The target is the MpsC domain-containing protein of a Na+-translocating, membrane potential-generating system from cyanobacteria (Cyanophyceae); the sequence may cover just one domain. The site is a mostly helical surface that mixes greasy and polar side chains.

Target sequence: MSYPTIGQLEREIAQRISALYYEQLGQRPSQVVCHFFDTELVISLEKSASPVEVTLISGGYENLAEQVRLFLDKIIKPQMQNLIEEIIGKPILDLMTNTNLATGRTGIIVVLRQLPEVRNPESIPKANWKNLTE

Starting binder, a 64-residue minibinder: MSAVEEVLALLEEAEEEFPDDEEFRRILREFRRQVEAPKNPENMAPAILFAVEVALEMRRARRQ

This is the structural model for those sequences.
């Protein structure tokens, strides 16, 4: 089987992350968007707060909802890391996440050692670091 | 006992302890519905259990 395009890879990652949230947290984000930039993968989720977090916020337990988020992130992050490594066929160096419970948005930055193997690697946006060092 | 059974037992205890606290009882009813949801109640039950345990401790402390 030939390598995917970068767009196919991004869509597969987004689809699998949406499924992961549904399977693990019982709630599917309303949108998951993934984009590679150089050796980083940026992932955005809308409506990613779990039902338990939404309930806590509605009851005035905002600080507890934040504690629940930390608990949930400890469960979901290793599974997300394994999922992404499986899809790209390479280990990741780091996975950083943060959720704004007030807006229901989650941001994820994945750091890679090397670019994924895709049919169209020139389509992956790059940082222009060479111009900055001159 | 299963994690779902633990949540339900704790919710029953909390409901009995706060019979007239309509605000808190709404929260407990929502947690009950969530742990009884058909998709994956056993997977979410530990997070719900943690939430109920801490919310209950906070509600108890508020009486003092």
């Amino acid at each position: 089987m030939s390598y995917p395009t970068i767009g196919q890879l991004e869509r597969e990652i987004a689809q699998r992350i949406s499924a992961l949230y549904y399977e693990q947290l019982g709630q599917r984000p309303s949108q998951v968007v993934c984009h590679f930039f150089d050796t980083e993968l940026v992932i955005s989720l809308e409506k990613s707060a779990s039902p338990v977090e939404v309930t806590l916020i509605s009851g005035g337990y905002e600080n507890l909802a934040e504690q629940v988020r930390l608990f949930l992130d400890k469960i979901i992050k290793p599974q997300m890391q394994n999922l992404i490594e499986e899809i790209i066929g390479k280990p990741i160096l780091d996975l950083m996440t943060n959720t704004n419970l007030a807006t229901g948005r989650t941001g994820i930055i994945v750091v890679l050692r090397q670019l994924p193997e895709v049919r169209n690697p020139e389509s992956i946006p790059k940082a222009n670091w060479k111009n900055l060092t001159e | 006992m299963s994690a779902v059974e633990e949540v339900l037992a704790l919710l029953e205890e909390a409901e009995e302890e706060f019979p007239d606290d309509e605000e808190f009882r709404r929260i407990l009813r929502e947690f009950r519905r969530q742990v009884e949801a058909p998709k994956n109640p056993e997977n979410m039950a530990p997070a719900i259990l943690f939430a109920v345990e801490v919310a209950l401790e906070m509600r108890r402390a508020r009486r003092q």

Every structure here, and every verdict on binding, comes from computation rather than measurement. Each trial edits the binder and is compared with the baseline, the best design so far.

Q: Binder I27 rests against target T55 and G59, I48 meets target V52, and R59 hydrogen-bonds to target Y61. If the binder carried I27→M/I48→L/R59→V, would it bind more strongly?

A: No, predicted binding weakens sharply, and no reliable docking emerges. Valine cannot make arginine's hydrogen bond, but any of the three edits could be responsible.

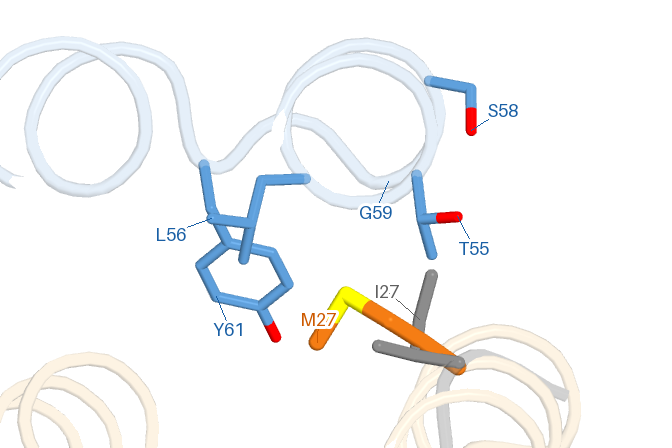
I27→M near target T55, G59 and Y61, with the old side chain gray, the new one orange and target residues blue. These views use one predicted model apiece and draw its polar contacts as dashes; only those that persist from model to model count as bonds in the text.

Q: Binder E30 lies against target T55. Can I order E30→V without worrying about losing binding?

A: No, predicted binding drops. Valine reaches target P51 and V52 as well as T55, but binder I27 and F31 lose touch with T55. Its branched shape may nudge these neighbours away.

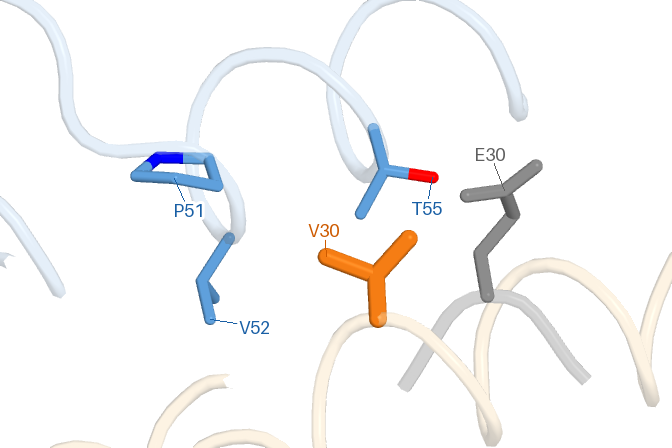
E30→V beside target P51, V52 and T55.

Q: Binder F31, in helix 2, covers target V52, T55 and L56. Does F31→H strengthen the binder's hold?

A: No, the modelled hold gets much weaker, with no dependable bound structure. Histidine keeps a ring, but its polar nitrogens probably suit this greasy patch poorly.

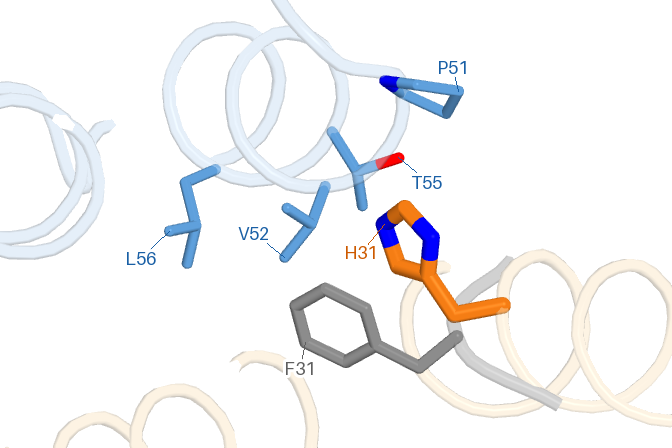
F31→H laid onto the baseline pose, near target V52, T55 and L56.

Q: Binder I27 touches target T55 and G59. Is binding worse or better with I27→V alone?

A: Better, by prediction, and this becomes the baseline. Valine meets target Y61 instead, while binder loop residue P41 gains contact with target L25 and G26. The shorter side chain may let the binder settle differently.

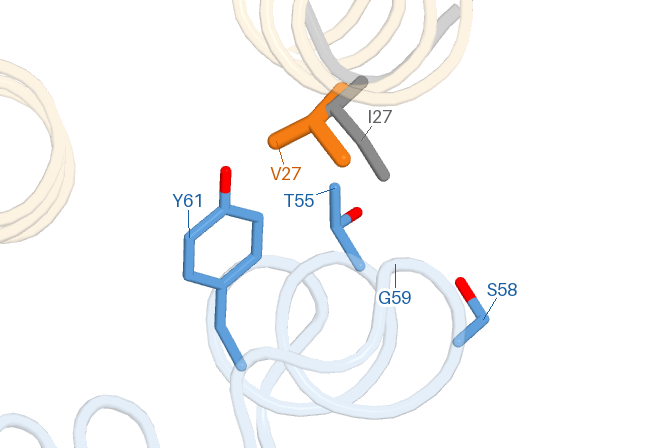
I27→V near target T55, G59 and Y61.

Q: Along binder helix 3, I48 touches target V52, A51 touches target L56, and A55 grazes target Y61 and L64. Would I48→F/A51→F/A55→F make binding stronger?

A: No, it is predicted to weaken greatly, and the binder finds no convincing placement. Three new rings on one helix face probably overfill the space.

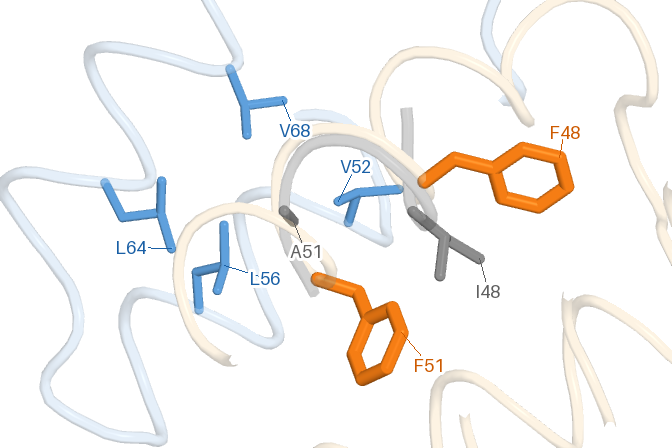
I48→F and A51→F laid onto the baseline pose, near target V52, L56 and L64.

Q: Binder F24 brushes target Y61, Q34 hydrogen-bonds to target T55 and the P51 backbone, and A51 meets target L56. Can I order F24→L/Q34→E/A51→G without losing binding?

A: No, expect a steep drop; the modelled docking becomes unreliable. Glutamate cannot donate hydrogen bonds as glutamine does, and glycine tends to loosen helices, so either could contribute.

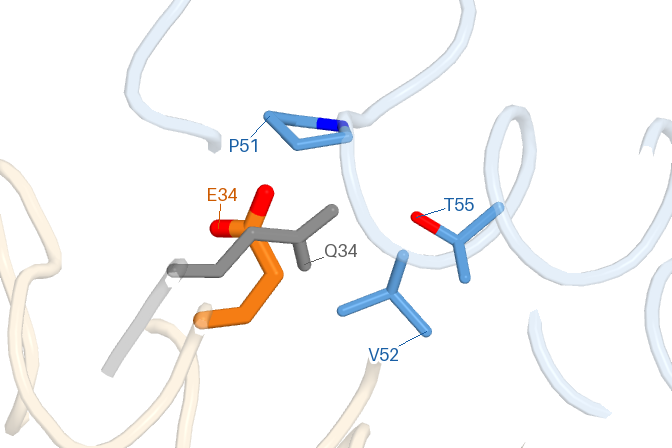
Q34→E beside target P51, V52 and T55.

Q: Binder F24 skims target Y61, F31 covers target V52, T55 and L56, and A51 also meets that L56. Does F24→Y/F31→Y/A51→W strengthen the hold?

A: No, computed binding is far weaker, with no trustworthy complex. A buried hydroxyl at 31 and a bulky tryptophan at 51 are both plausible causes.

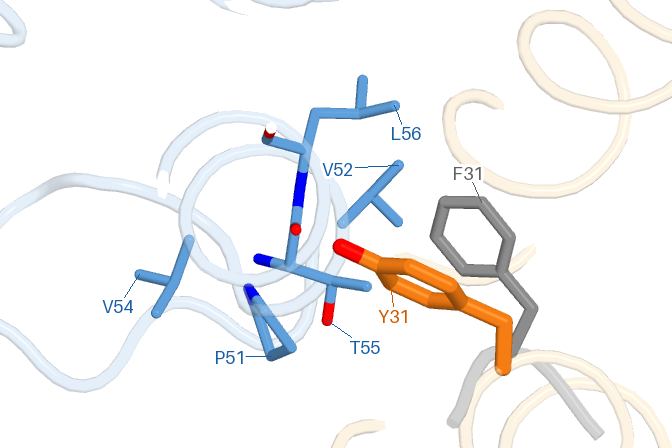
F31→Y laid onto the baseline pose, near target V52, T55 and L56.

Q: Binder R26 has no lasting target contact, Q34 hydrogen-bonds to target P51 and T55, and N43 hydrogen-bonds to target Q24 and touches I75. Is binding worse or better with R26→N/Q34→V/N43→L?

A: Much worse in the prediction, which cannot place the binder with confidence. Valine and leucine side chains make no hydrogen bonds, so polar links are probably lost at both 34 and 43.

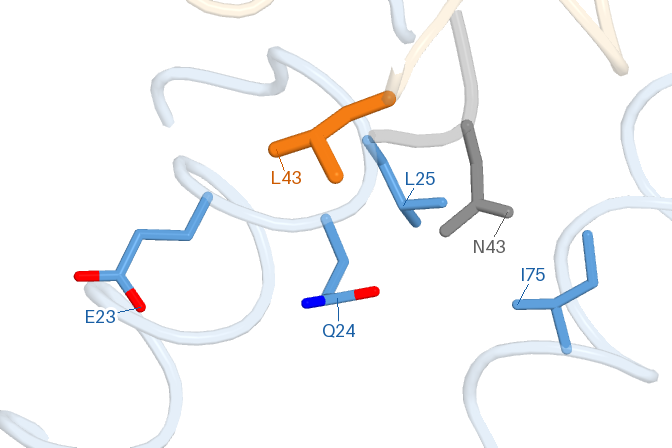
N43→L laid onto the baseline pose, near target E23, Q24 and I75.

Q: Binder P41 touches target L25 and G26, A47 meets target F71, and F50 spans target Q67, V68 and F71. Would binding get stronger with P41→A/A47→I/F50→Y?

A: Yes, predicted binding strengthens, and all three edits join the baseline. A41 loses its contacts, but I47 reaches target V68 and L72, and Y50 lies against target L64 and F71. Fuller coverage of this hydrophobic surface may explain the gain, though no edit is tested separately.

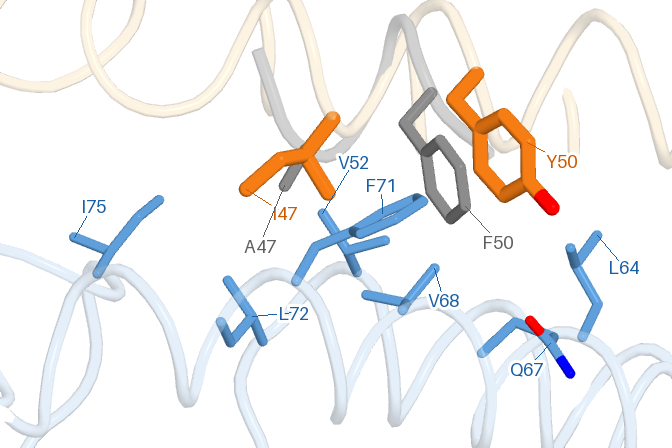
F50→Y and A47→I among target L64, V68, F71 and L72.

Q: Binder A3 makes no regular target contact, N43 now just grazes target E23, and M58 leans on target Y61. Can I order A3→V/N43→H/M58→I without worry?

A: No, predicted binding falls a long way. V3 stays clear of the target, and H43 hydrogen-bonds to the target's E23 backbone, but I58 and binder F24 both miss Y61. Losing that cover on the ring may outweigh the new bond.

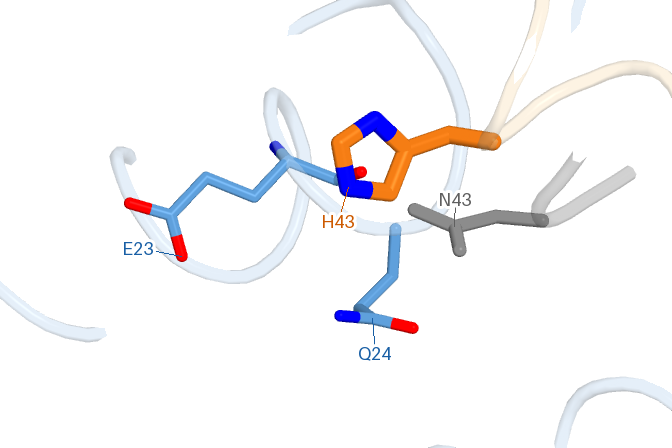
N43→H beside target E23 and Q24.

Q: The binder's own V52, in helix 3, has no persistent contact with the target. Does V52→A strengthen the hold?

A: No, predicted binding stays roughly where it was, so the baseline stands. Alanine makes no contact either, which likely explains the indifference, although binder R26 gains hydrogen bonds to target S58.

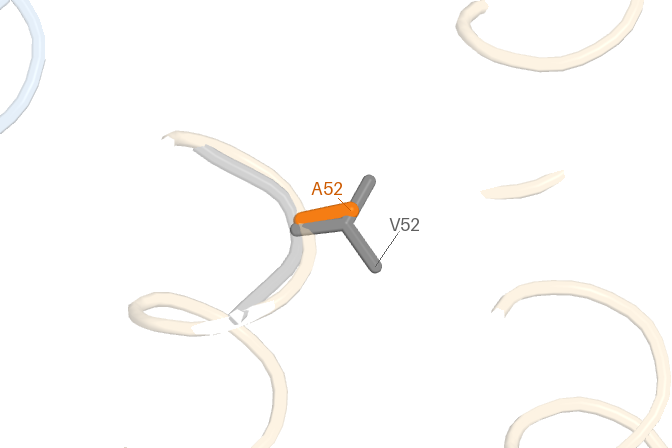
Binder V52→A, with no target residue close enough to draw.

Q: Binder E30 still lies against target T55. Is binding worse or better with E30→S?

A: Neither; it is computed as about unchanged, and the edit is not kept. Serine keeps the contact and adds a hydrogen bond to that threonine. Glutamate's charge seems dispensable, and serine may avoid the crowding suspected with valine.

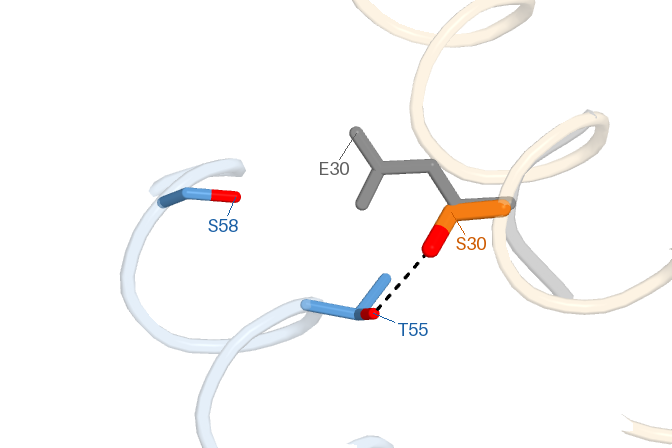
E30→S beside target T55 and S58.

Q: Binder F31 covers target V52, T55 and L56, N40 brushes target Y22, E23 and G26, and M58 meets target Y61. Would F31→T/N40→H/M58→I make binding stronger?

A: No, it is expected to weaken severely. T31 only skims target L64, H40 has no stable contact, and I58 turns up against target L70 and F71. The binder appears to slip, perhaps because threonine is too small and polar to replace the ring.

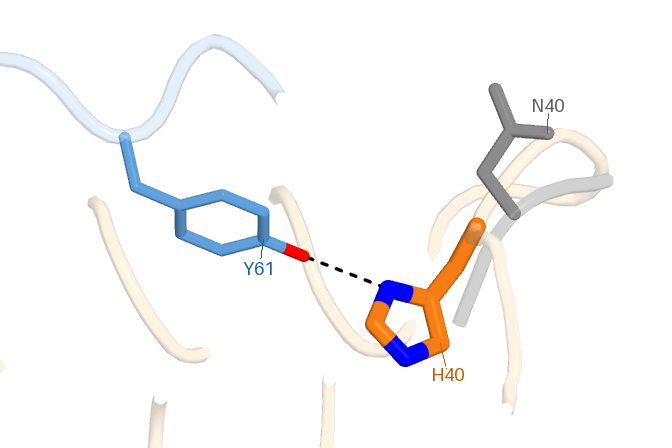
N40→H near target Y61, with the old binder laid onto the new pose.

Q: Binder A41 has no lasting target contact, M44 touches target L25 and L72, and I48 meets target V52. Can I order A41→L/M44→L/I48→Y without losing binding?

A: Yes, predicted binding improves, and this becomes the baseline. L41 reaches target G26, L44 keeps target L25, and Y48 keeps target V52. Binder Q34 and N43 also gain hydrogen bonds to the target backbone, suggesting a snugger fit from the set as a whole.

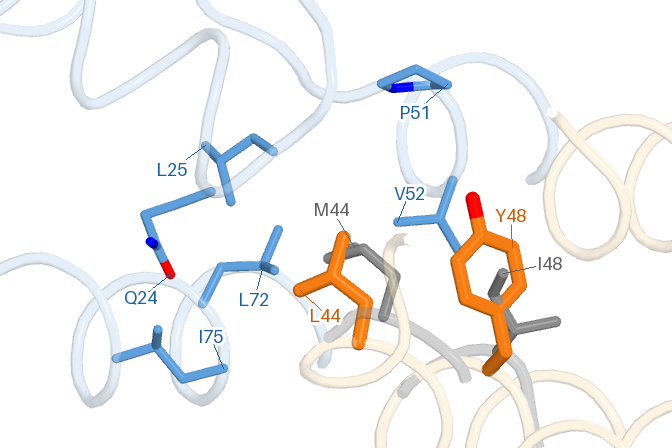
M44→L and I48→Y near target L25, V52 and L72.

Q: Binder A51 now lightly touches target V52, L56, L64 and V68. Does A51→Q strengthen the hold?

A: No, predicted binding gets far weaker, and no credible docking remains. Glutamine probably forces a long polar group into a tight, greasy space. The earlier phenylalanine and tryptophan may also have been too big, and glycine too flexible, though those came with other edits.

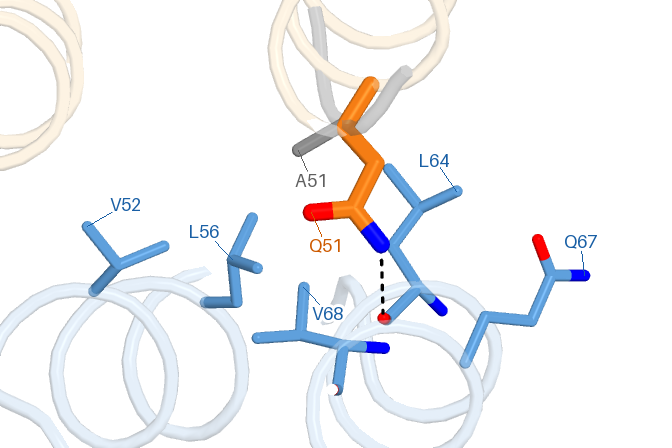
A51→Q among target V52, L56, L64 and V68.

Q: Binder A55 sits against target Y61. Is binding worse or better with A55→E?

A: Far worse, as modelled. The binder shifts, its E55 hydrogen-bonds to target T55, and its F24 and M58 leave target Y61. There is probably too little room beside that ring for a larger side chain, especially a charged one.

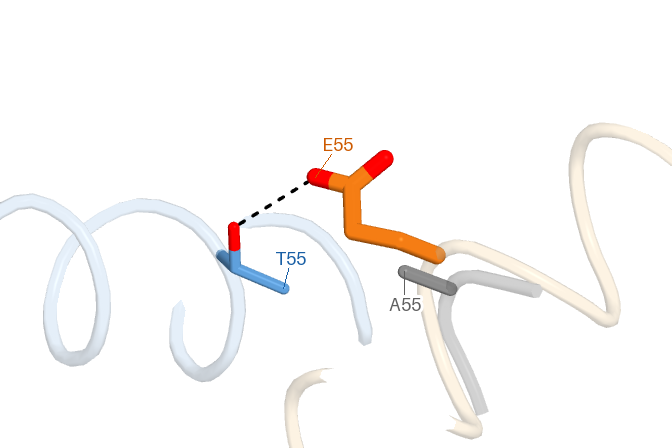
Binder A55→E near target T55, with the old binder laid onto the new pose.

Q: Binder E30 touches target T55, Y48 meets target V52, and Y50 lies on target L64 and F71. Would binding get stronger with E30→A/Y48→I/Y50→F?

A: No, it is predicted to stay about the same, so the baseline holds. All three positions keep their partners, and F50 adds target V68. Neither tyrosine appears essential, which hints that the earlier gains owed more to their companion edits.

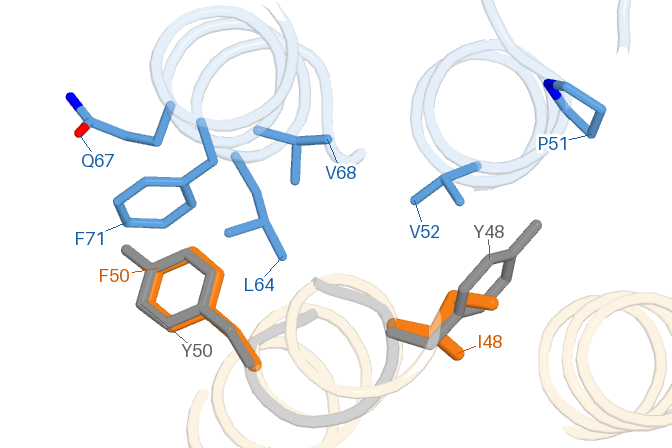
Y50→F and Y48→I near target V52, L64, V68 and F71.

Q: Binder F31 still covers target V52, T55 and L56. Can I order F31→L without worrying about losing binding?

A: Yes, predicted binding holds about steady, though the edit is not carried forward. Leucine keeps target V52 and T55 while giving up L56. Set beside histidine, this suggests that nonpolar bulk matters more here than a ring.

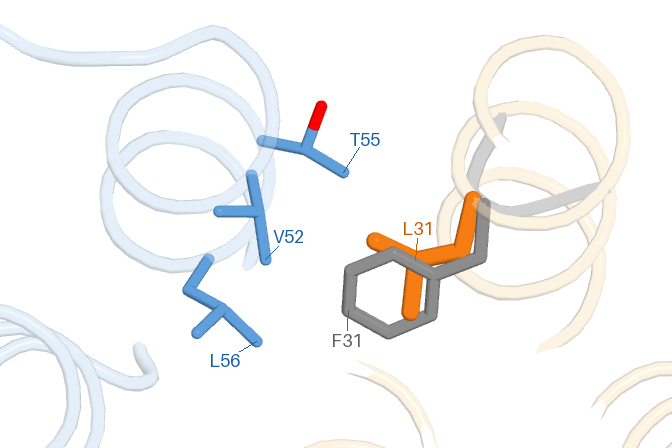
F31→L beside target V52, T55 and L56.

The best design overall carries I27→V/P41→L/M44→L/A47→I/I48→Y/F50→Y. Its predicted binding is far better than the starting binder's, and its interface is modelled with confidence.

Final sequence: MSAVEEVLALLEEAEEEFPDDEEFRRVLREFRRQVEAPKNLENLAPIYLYAVEVALEMRRARRQ

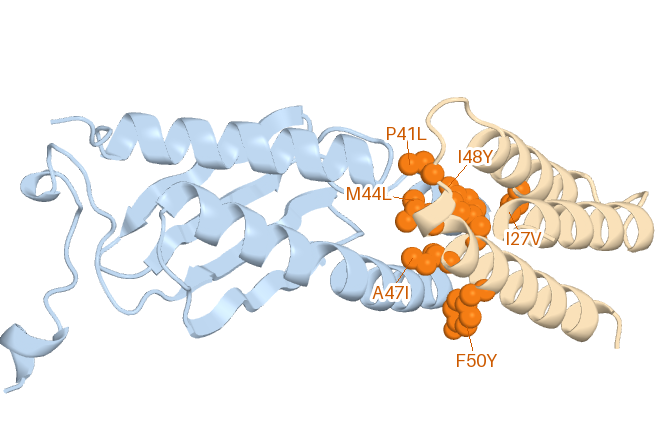
The final complex, target pale blue and binder pale orange, with side chains that differ from the start as orange spheres.

The predictions favor a closely fitted hydrophobic face. Binder position 31 wants phenylalanine or leucine over target V52 and T55. On helix 3, the favored arrangement puts L44 against target L25, I47 against target V68, F71 and L72, tyrosine or isoleucine at 48 against target V52, and an aromatic ring at 50 against target L64 and F71. Binder F24, A55 and M58 gather around target Y61, and valine is preferred to isoleucine at binder 27.

The best model also keeps hydrogen bonds from binder Q34 to target T55 and the P51 and V52 backbone, from binder N43 to target Q24, and from binder R59 to target Y61, although none of these binder positions is tested alone. Binder 30 tolerates serine or alanine, but valine is disfavored. Above all, the predictions favor keeping alanine at binder 51 and 55 and avoiding polar side chains at 31: bulk or polarity in those spots repeatedly accompanies the largest computed losses.